Side-chain changes in a nanobody against a Sulfuricurvum nitrogenase-associated protein

The target was a nitrogenase-associated protein from Sulfuricurvum: MIKLVVFYEKPFCAANAKQKQILRASGCTIIERNLLEHDLDKETLRTFMGEKKVTDWFNPAAPAIKNGEISPDTLNEEAAMELLMSNPILIRRPLMVIGSEKLCGFDADKVSEVLERYVEPMPKINCMEKGCLEKRSE

The starting binder was this nanobody: EVQLVESGGGLVQPGGSLRLSCAASGFFFSIYAMSWVRQAPGKGLEWIGRINTGGNTNYNPSLQSLVTISRDNSKNTLYLQMNSLRAEDTATYYCARVNYQYGRMDYWGQGTTVTVSS

In silico complex, binder last:
């Protein structure tokens, strides 16, 4: 079974490169995307954040965060999402799609968990009302 | 939609003073650094200065004695105060929103024209 990961990264980032090596060693095939020039809409980007606090949506190493010009702990979700949409460098890296799961940041325990329950992403199969069901690979 | 609208331009005598305004809408003004830029007729863009969200400013050293940038977050308005104006300060003046990713401006106003002439 091929485990597919869509990996949104900063190009030439050493940390992202190491994370991809870990995923490849776990049997993953990686589709790389440039996070700095992503085409995600606001609703889709929000789904990567899951239940994380707003402060955890942000890359603490970004210059505007490090120098205190932006203080994520003062932002509501709407203002935070506006900043992240207009300034992708501020997004906590990587964003990942692993099967049907969307993740923000690289947490080895969470990634291992998601890979253990990996289900191949399948397109929905629409059928006439009688005789068909949408199928998920297990 | 992000909109920036400059106003307050016009004809002013040499040695005079002028205050330009920039009305912001369509975004959370208080969380963005803002800049002023000018373009004299037939010349390239000249950066005037930047004001961060907390009100601290950074100016083009060649213009520092001429200008003061301020903001009123409660009115979503950016200001440029200019003093001791000379004919060489004749230009179109733009406000712009700073993009934190590339350190450059992502949205610009249409500009307001200042003419310094006797």

The site combined target helices, carrying Glu78, Ala79, Glu82, Leu83, Ser86 and Ile89, with loop residues including Leu36, Glu69 and Asn87. The binder's CDR1 loop lay around Glu82, CDR2 faced Glu69, and CDR3 reached from Ala64 across to Leu36. Residues are numbered sequentially along each chain, without an antibody scheme. All structures and outcomes here were computed, and none was measured.

Mutant 1. When Q101W/Y102L went into the binder, predicted affinity fell sharply. In CDR3, Gln101 had hydrogen-bonded to the target backbone at Leu36 and Ile89, while Tyr102 only grazed Leu36 and Glu37. The mutant could not be placed reliably. Tryptophan cannot reproduce glutamine's amide bonding, which may explain the loss, although the two changes were not separated.

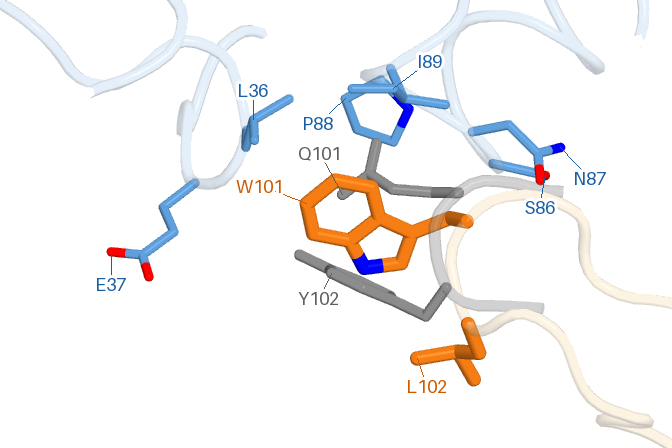
Q101W/Y102L is shown near target Leu36, Glu37 and Ile89, with old side chains gray, new ones orange and target residues blue. Each close-up shows one of several predicted models, with close polar atoms joined by dashes; only those that persist from model to model count as bonds in the text.

Mutant 2. With F28Y, the modeled association seemed to hold. Phe28, in CDR1, had rested against target Glu78, Ala79 and Glu82, with its backbone bonded to Glu82. Tyrosine preserved all this and added a hydrogen bond to Glu78, but without evident benefit, so phenylalanine stayed.

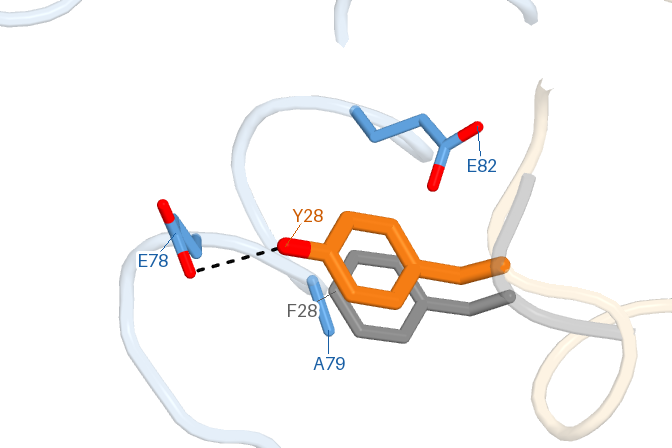
F28Y is shown beside target Glu78, Ala79 and Glu82.

Mutant 3. When F28H/N52D was modeled, the stability of the complex was essentially unaffected. His28 gave up contact with target Ala79 and gained a hydrogen bond to Glu82, while Asp52 in CDR2 lay more closely against Glu69 than asparagine had. The binder's Tyr32 also picked up bonds to Glu82 and Ser86. These contacts brought no clear advantage, and neither change was kept.

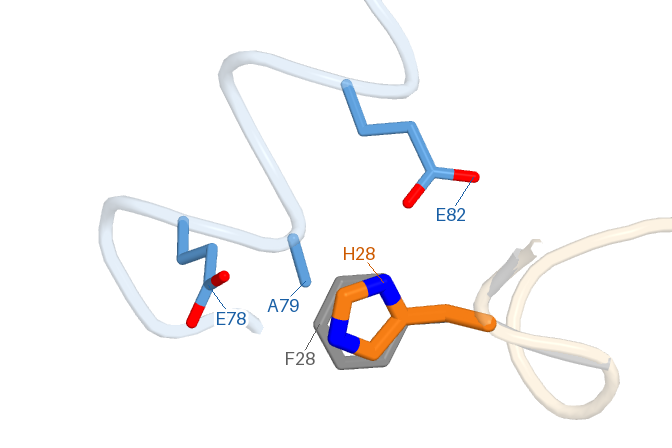
F28H is shown with target Glu78, Ala79 and Glu82.

Mutant 4. Once the binder acquired F28V, the complex was predicted to be less stable. A short, branched side chain replaced the ring lying along the target helix from Glu78 to Glu82, and no dependable arrangement emerged. Since tyrosine and histidine had been tolerated, this surface appeared to prefer a flat ring.

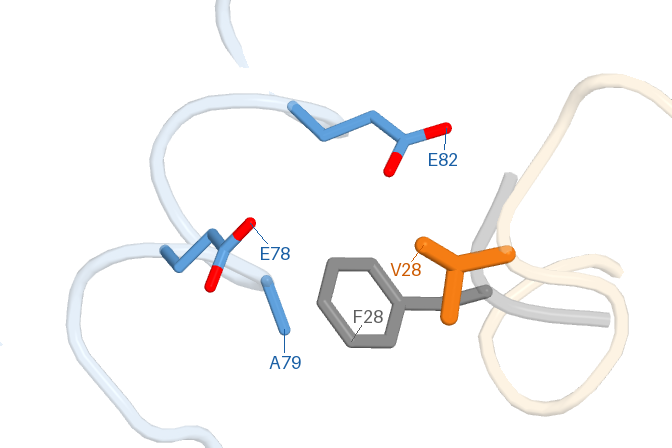
F28V is shown next to target Glu78, Ala79 and Glu82.

Mutant 5. Putting Q101M into the binder made predicted affinity fall steeply, leaving its position on the target uncertain. Methionine has roughly glutamine's reach and could in principle cover target Leu36, Pro88 and Ile89, but it has no amide. Gln101's hydrogen bonds to the target backbone therefore seemed to matter beyond simply filling space.

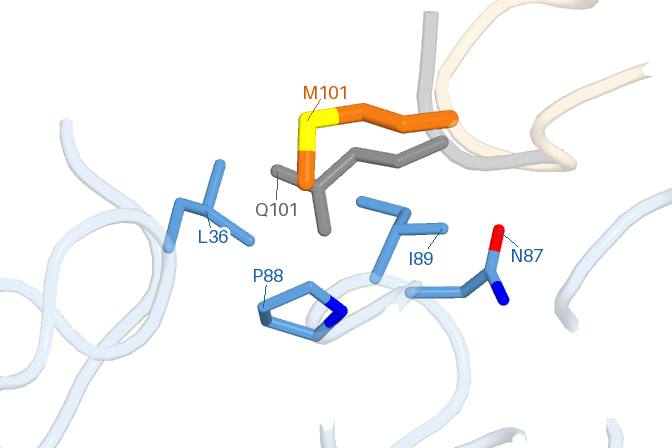
Q101M is shown among target Leu36, Asn87, Pro88 and Ile89.

Mutant 6. With Y100W/Y102F, the modeled association deteriorated badly. Tyr100, in CDR3, had nestled among target Ala64, Glu69, Ile70, Leu83 and Asn87, whereas Tyr102 was peripheral. The larger tryptophan may not have fitted, but with no trustworthy structure for the mutant, a cost from losing the hydroxyl at 102 could not be excluded.

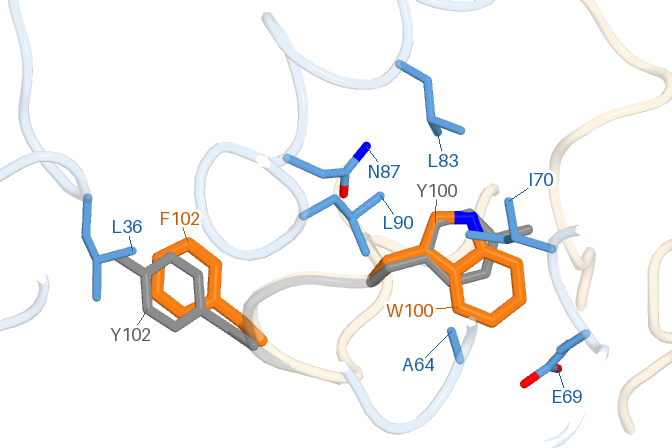
Y100W/Y102F is shown with target residues including Leu36, Ala64, Ile70 and Leu83.

Mutant 7. When G54K was modeled, the complex was stabilized. Gly54, in CDR2, had made no consistent contact, and lysine only brushed target Gly68 and Ser71, so direct contacts explained little. A positive charge near the acidic Glu69 may have helped. This became the best design so far, and later mutants carried Lys54.

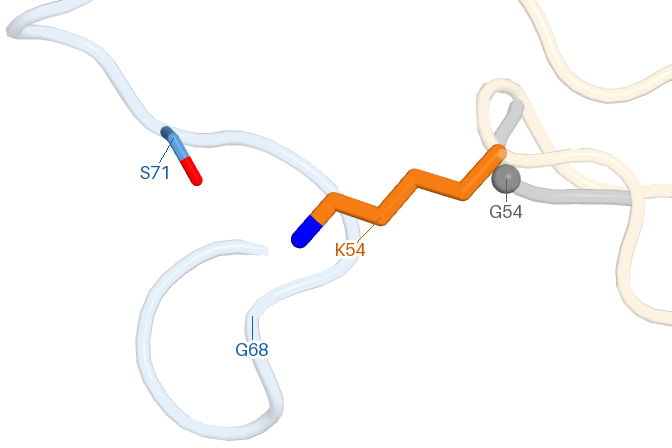
G54K is shown near target Gly68 and Ser71.

Mutant 8. Once this binder acquired F28N/Y100N, the complex was expected to be far less stable, and no convincing binding geometry was found. Small amides replaced the ring beside target Ala79 and the ring between Ile70 and Leu83. Lost packing was the likely cause, though the share of each change was unknown.

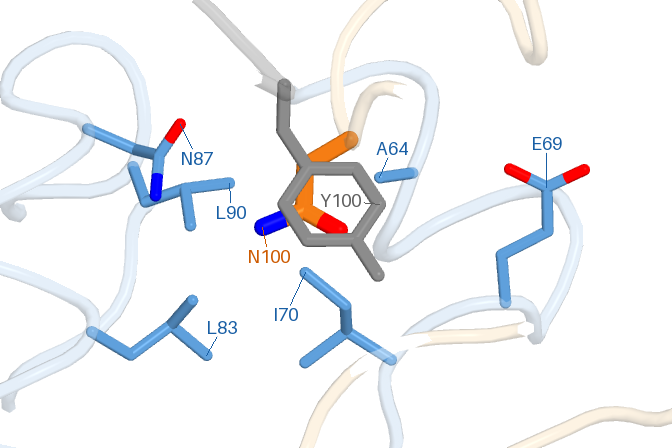
Y100N is shown among target Ala64, Glu69, Ile70, Leu83 and Asn87.

Mutant 9. When Q101E went in, predicted affinity dropped heavily, and the binder had no well-defined placement. Glutamate has nearly glutamine's shape, but it is charged and cannot donate a hydrogen bond to a backbone carbonyl. Together with the methionine result, this suggested that the target backbone at Leu36 and Ile89 called for a neutral amide.

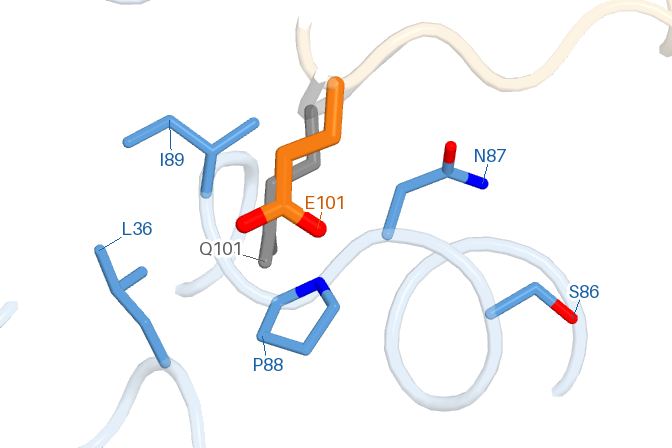
Q101E is shown with target Leu36 and Ser86 through Ile89.

Mutant 10. With F28H/N58D, the computed association seemed to hold. His28 retained phenylalanine's contacts and added a hydrogen bond to target Glu82, and the binder's Tyr32 again bonded to Glu82 and Ser86. Position 58, in CDR2, made no lasting contact as either residue. The pair was not carried forward.

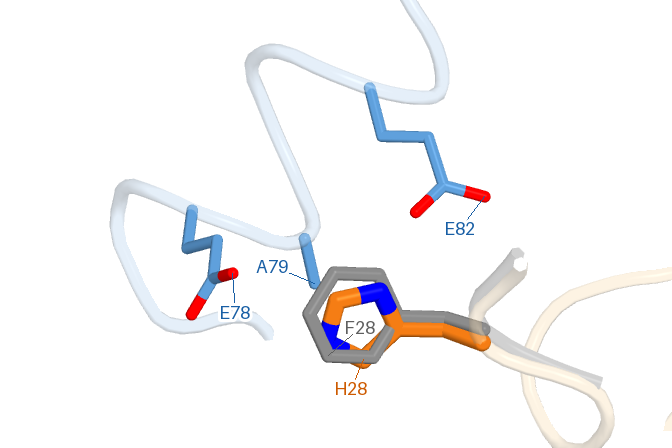
F28H is shown alongside target Glu78, Ala79 and Glu82.

Mutant 11. When G26K was modeled, the complex was about as stable as before. This CDR1 position only skimmed target Glu82 with either residue, although the binder's Tyr100 gained a hydrogen bond to Glu69. Adding positive charge at the edge of an acidic patch was apparently not enough, and glycine stayed.

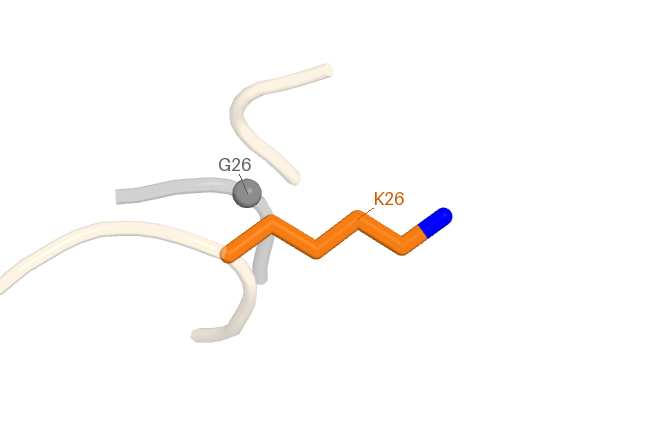
G26K is shown with no target residue close enough to be drawn.

Mutant 12. After the binder acquired A33V, the predicted stability was little changed. Valine, in CDR1, pressed against target Glu69, which alanine had hardly reached, and the binder's Tyr32 and Thr53 gained hydrogen bonds. However, Arg50 lost its salt bridge to target Glu69, and Ile31 its contact with Ala79. Gains and losses plausibly canceled, and the change was dropped.

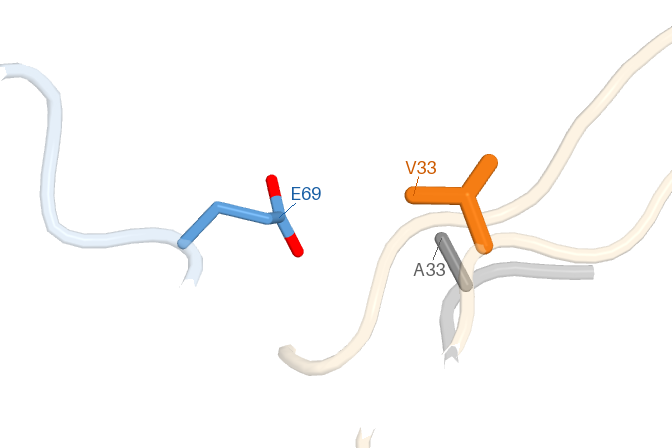
A33V is shown beside target Glu69.

Mutant 13. Putting Y100T into the binder lowered predicted affinity greatly, with no reliable docked structure. Threonine is probably too short to span target Ala64, Ile70 and Leu83 as tyrosine had. This single change showed the importance of position 100 in the models, and the earlier tryptophan and asparagine mutants were consistent with a space suited to tyrosine.

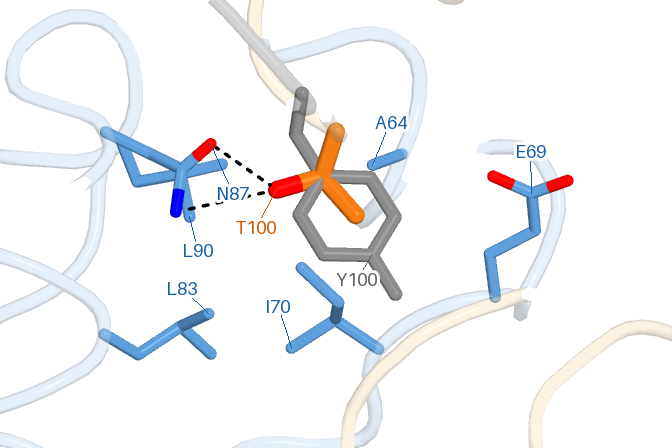
Y100T is shown among target Ala64, Glu69, Ile70, Leu83 and Asn87.

Mutant 14. With F27L/R50E, the modeled association deteriorated severely, and the binder's placement became uncertain. Phe27, in CDR1, had scarcely met target Glu82, but Arg50, in CDR2, had formed a salt bridge with Glu69. Turning that attraction into repulsion offered a natural explanation, though Leu27 might also have disturbed its own loop.

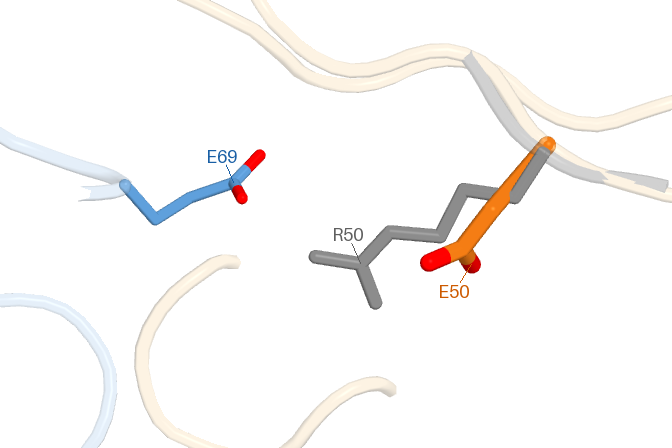
R50E is shown near target Glu69, with the mutant overlaid on the earlier design's pose.

Mutant 15. When F28H/Y32W was modeled, the complex was strongly stabilized. In CDR1, Tyr32 had rested on target Leu83, whereas the broader tryptophan also covered Ser86 and Asn87 and hydrogen-bonded to Glu82. His28 kept the old ring contacts and added its own bond to Glu82. Earlier mutants containing F28H had been neutral, which hinted at a role for tryptophan, but Y32W was never tried alone. Both changes entered the best design so far.

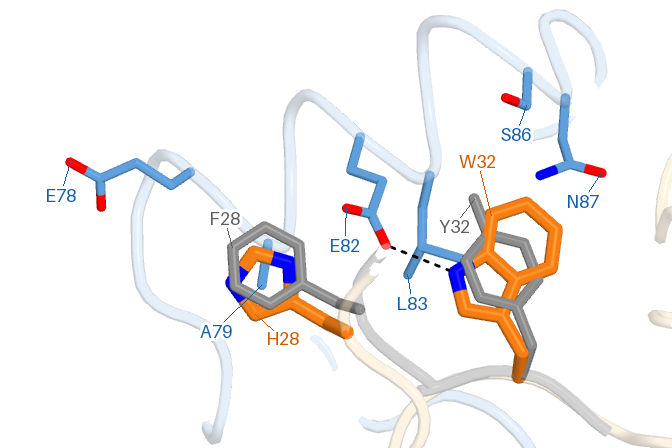
F28H/Y32W is shown with target Glu78, Ala79, Glu82, Leu83, Ser86 and Asn87.

Mutant 16. Once that design acquired N52D, the complex was expected to be about as stable as before. Aspartate lay against target Glu69 as asparagine had, now bringing like charges close together. The neighboring binder residues Arg50 and Lys54 may have softened the repulsion. Asparagine was retained.

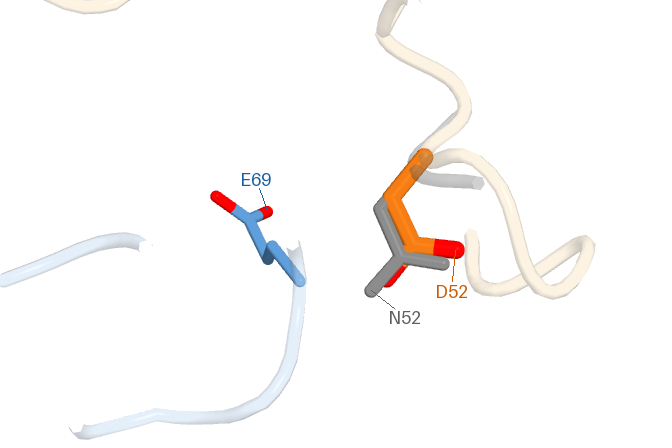
N52D is shown next to target Glu69.

Mutant 17. When I31D/N99P went in, predicted affinity fell a long way, and no credible complex emerged. Ile31, in CDR1, had covered the nonpolar target residues Ala79 and Leu83, a poor setting for a charge. Asn99, in CDR3, had bonded to target Asn87 and the Ser86 backbone, which proline's side chain cannot do. Either change, or both, could have been responsible.

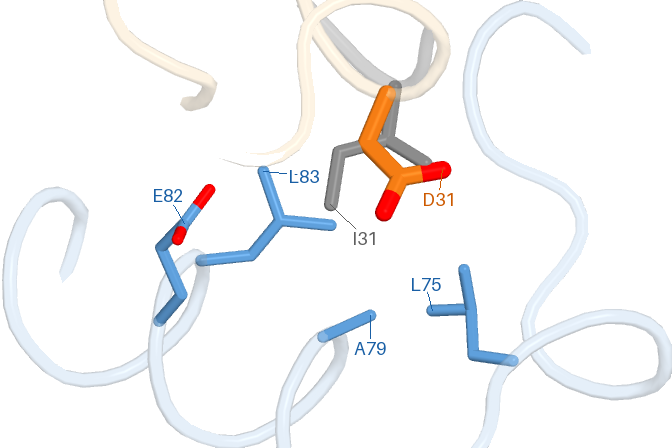
I31D is shown near target Leu75, Ala79, Glu82 and Leu83, overlaid on the earlier design's pose.

The best design overall carried F28H/Y32W/G54K and was predicted to bind far better than the start, with a confidently modeled interface: EVQLVESGGGLVQPGGSLRLSCAASGFHFSIWAMSWVRQAPGKGLEWIGRINTKGNTNYNPSLQSLVTISRDNSKNTLYLQMNSLRAEDTATYYCARVNYQYGRMDYWGQGTTVTVSS

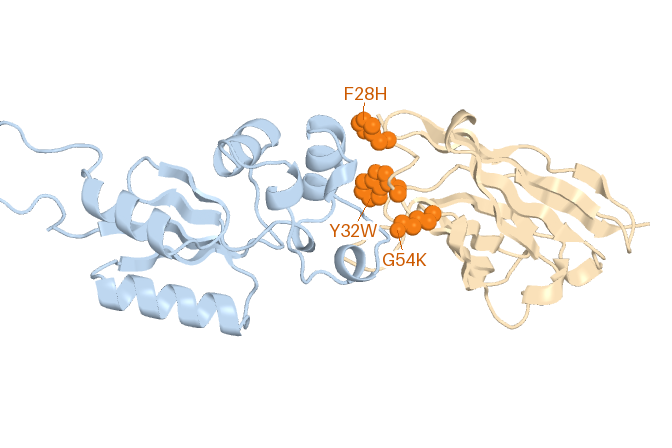
The whole final complex is shown with the target pale blue, the binder pale orange and the F28H/Y32W/G54K side chains as orange spheres.

So what did this target want? In the binder's CDR3, the predictions favored tyrosine at 100, among target Ala64, Ile70 and Leu83, and glutamine at 101, bonding to the target backbone, with Asn99 adding bonds nearby. In CDR1, they favored a ring at 28, best as histidine paired with Trp32, both packing on the target and bonding to Glu82, while the nonpolar Ile31 covered Ala79 and Leu83. In CDR2, they favored positive side chains: Arg50 paired with target Glu69, and Lys54, which bonded to the Gly68 backbone in the final model.

The predictions argued against shrinking the rings at 28 or 100 and against replacing the amide at 101, even with something of similar size. On the weaker evidence of paired changes, they also disfavored tryptophan at 100, acids at 31 or 50, and proline at 99. Extra hydrogen bonds often made no difference, and the largest predicted gain came when they arrived together with broader packing.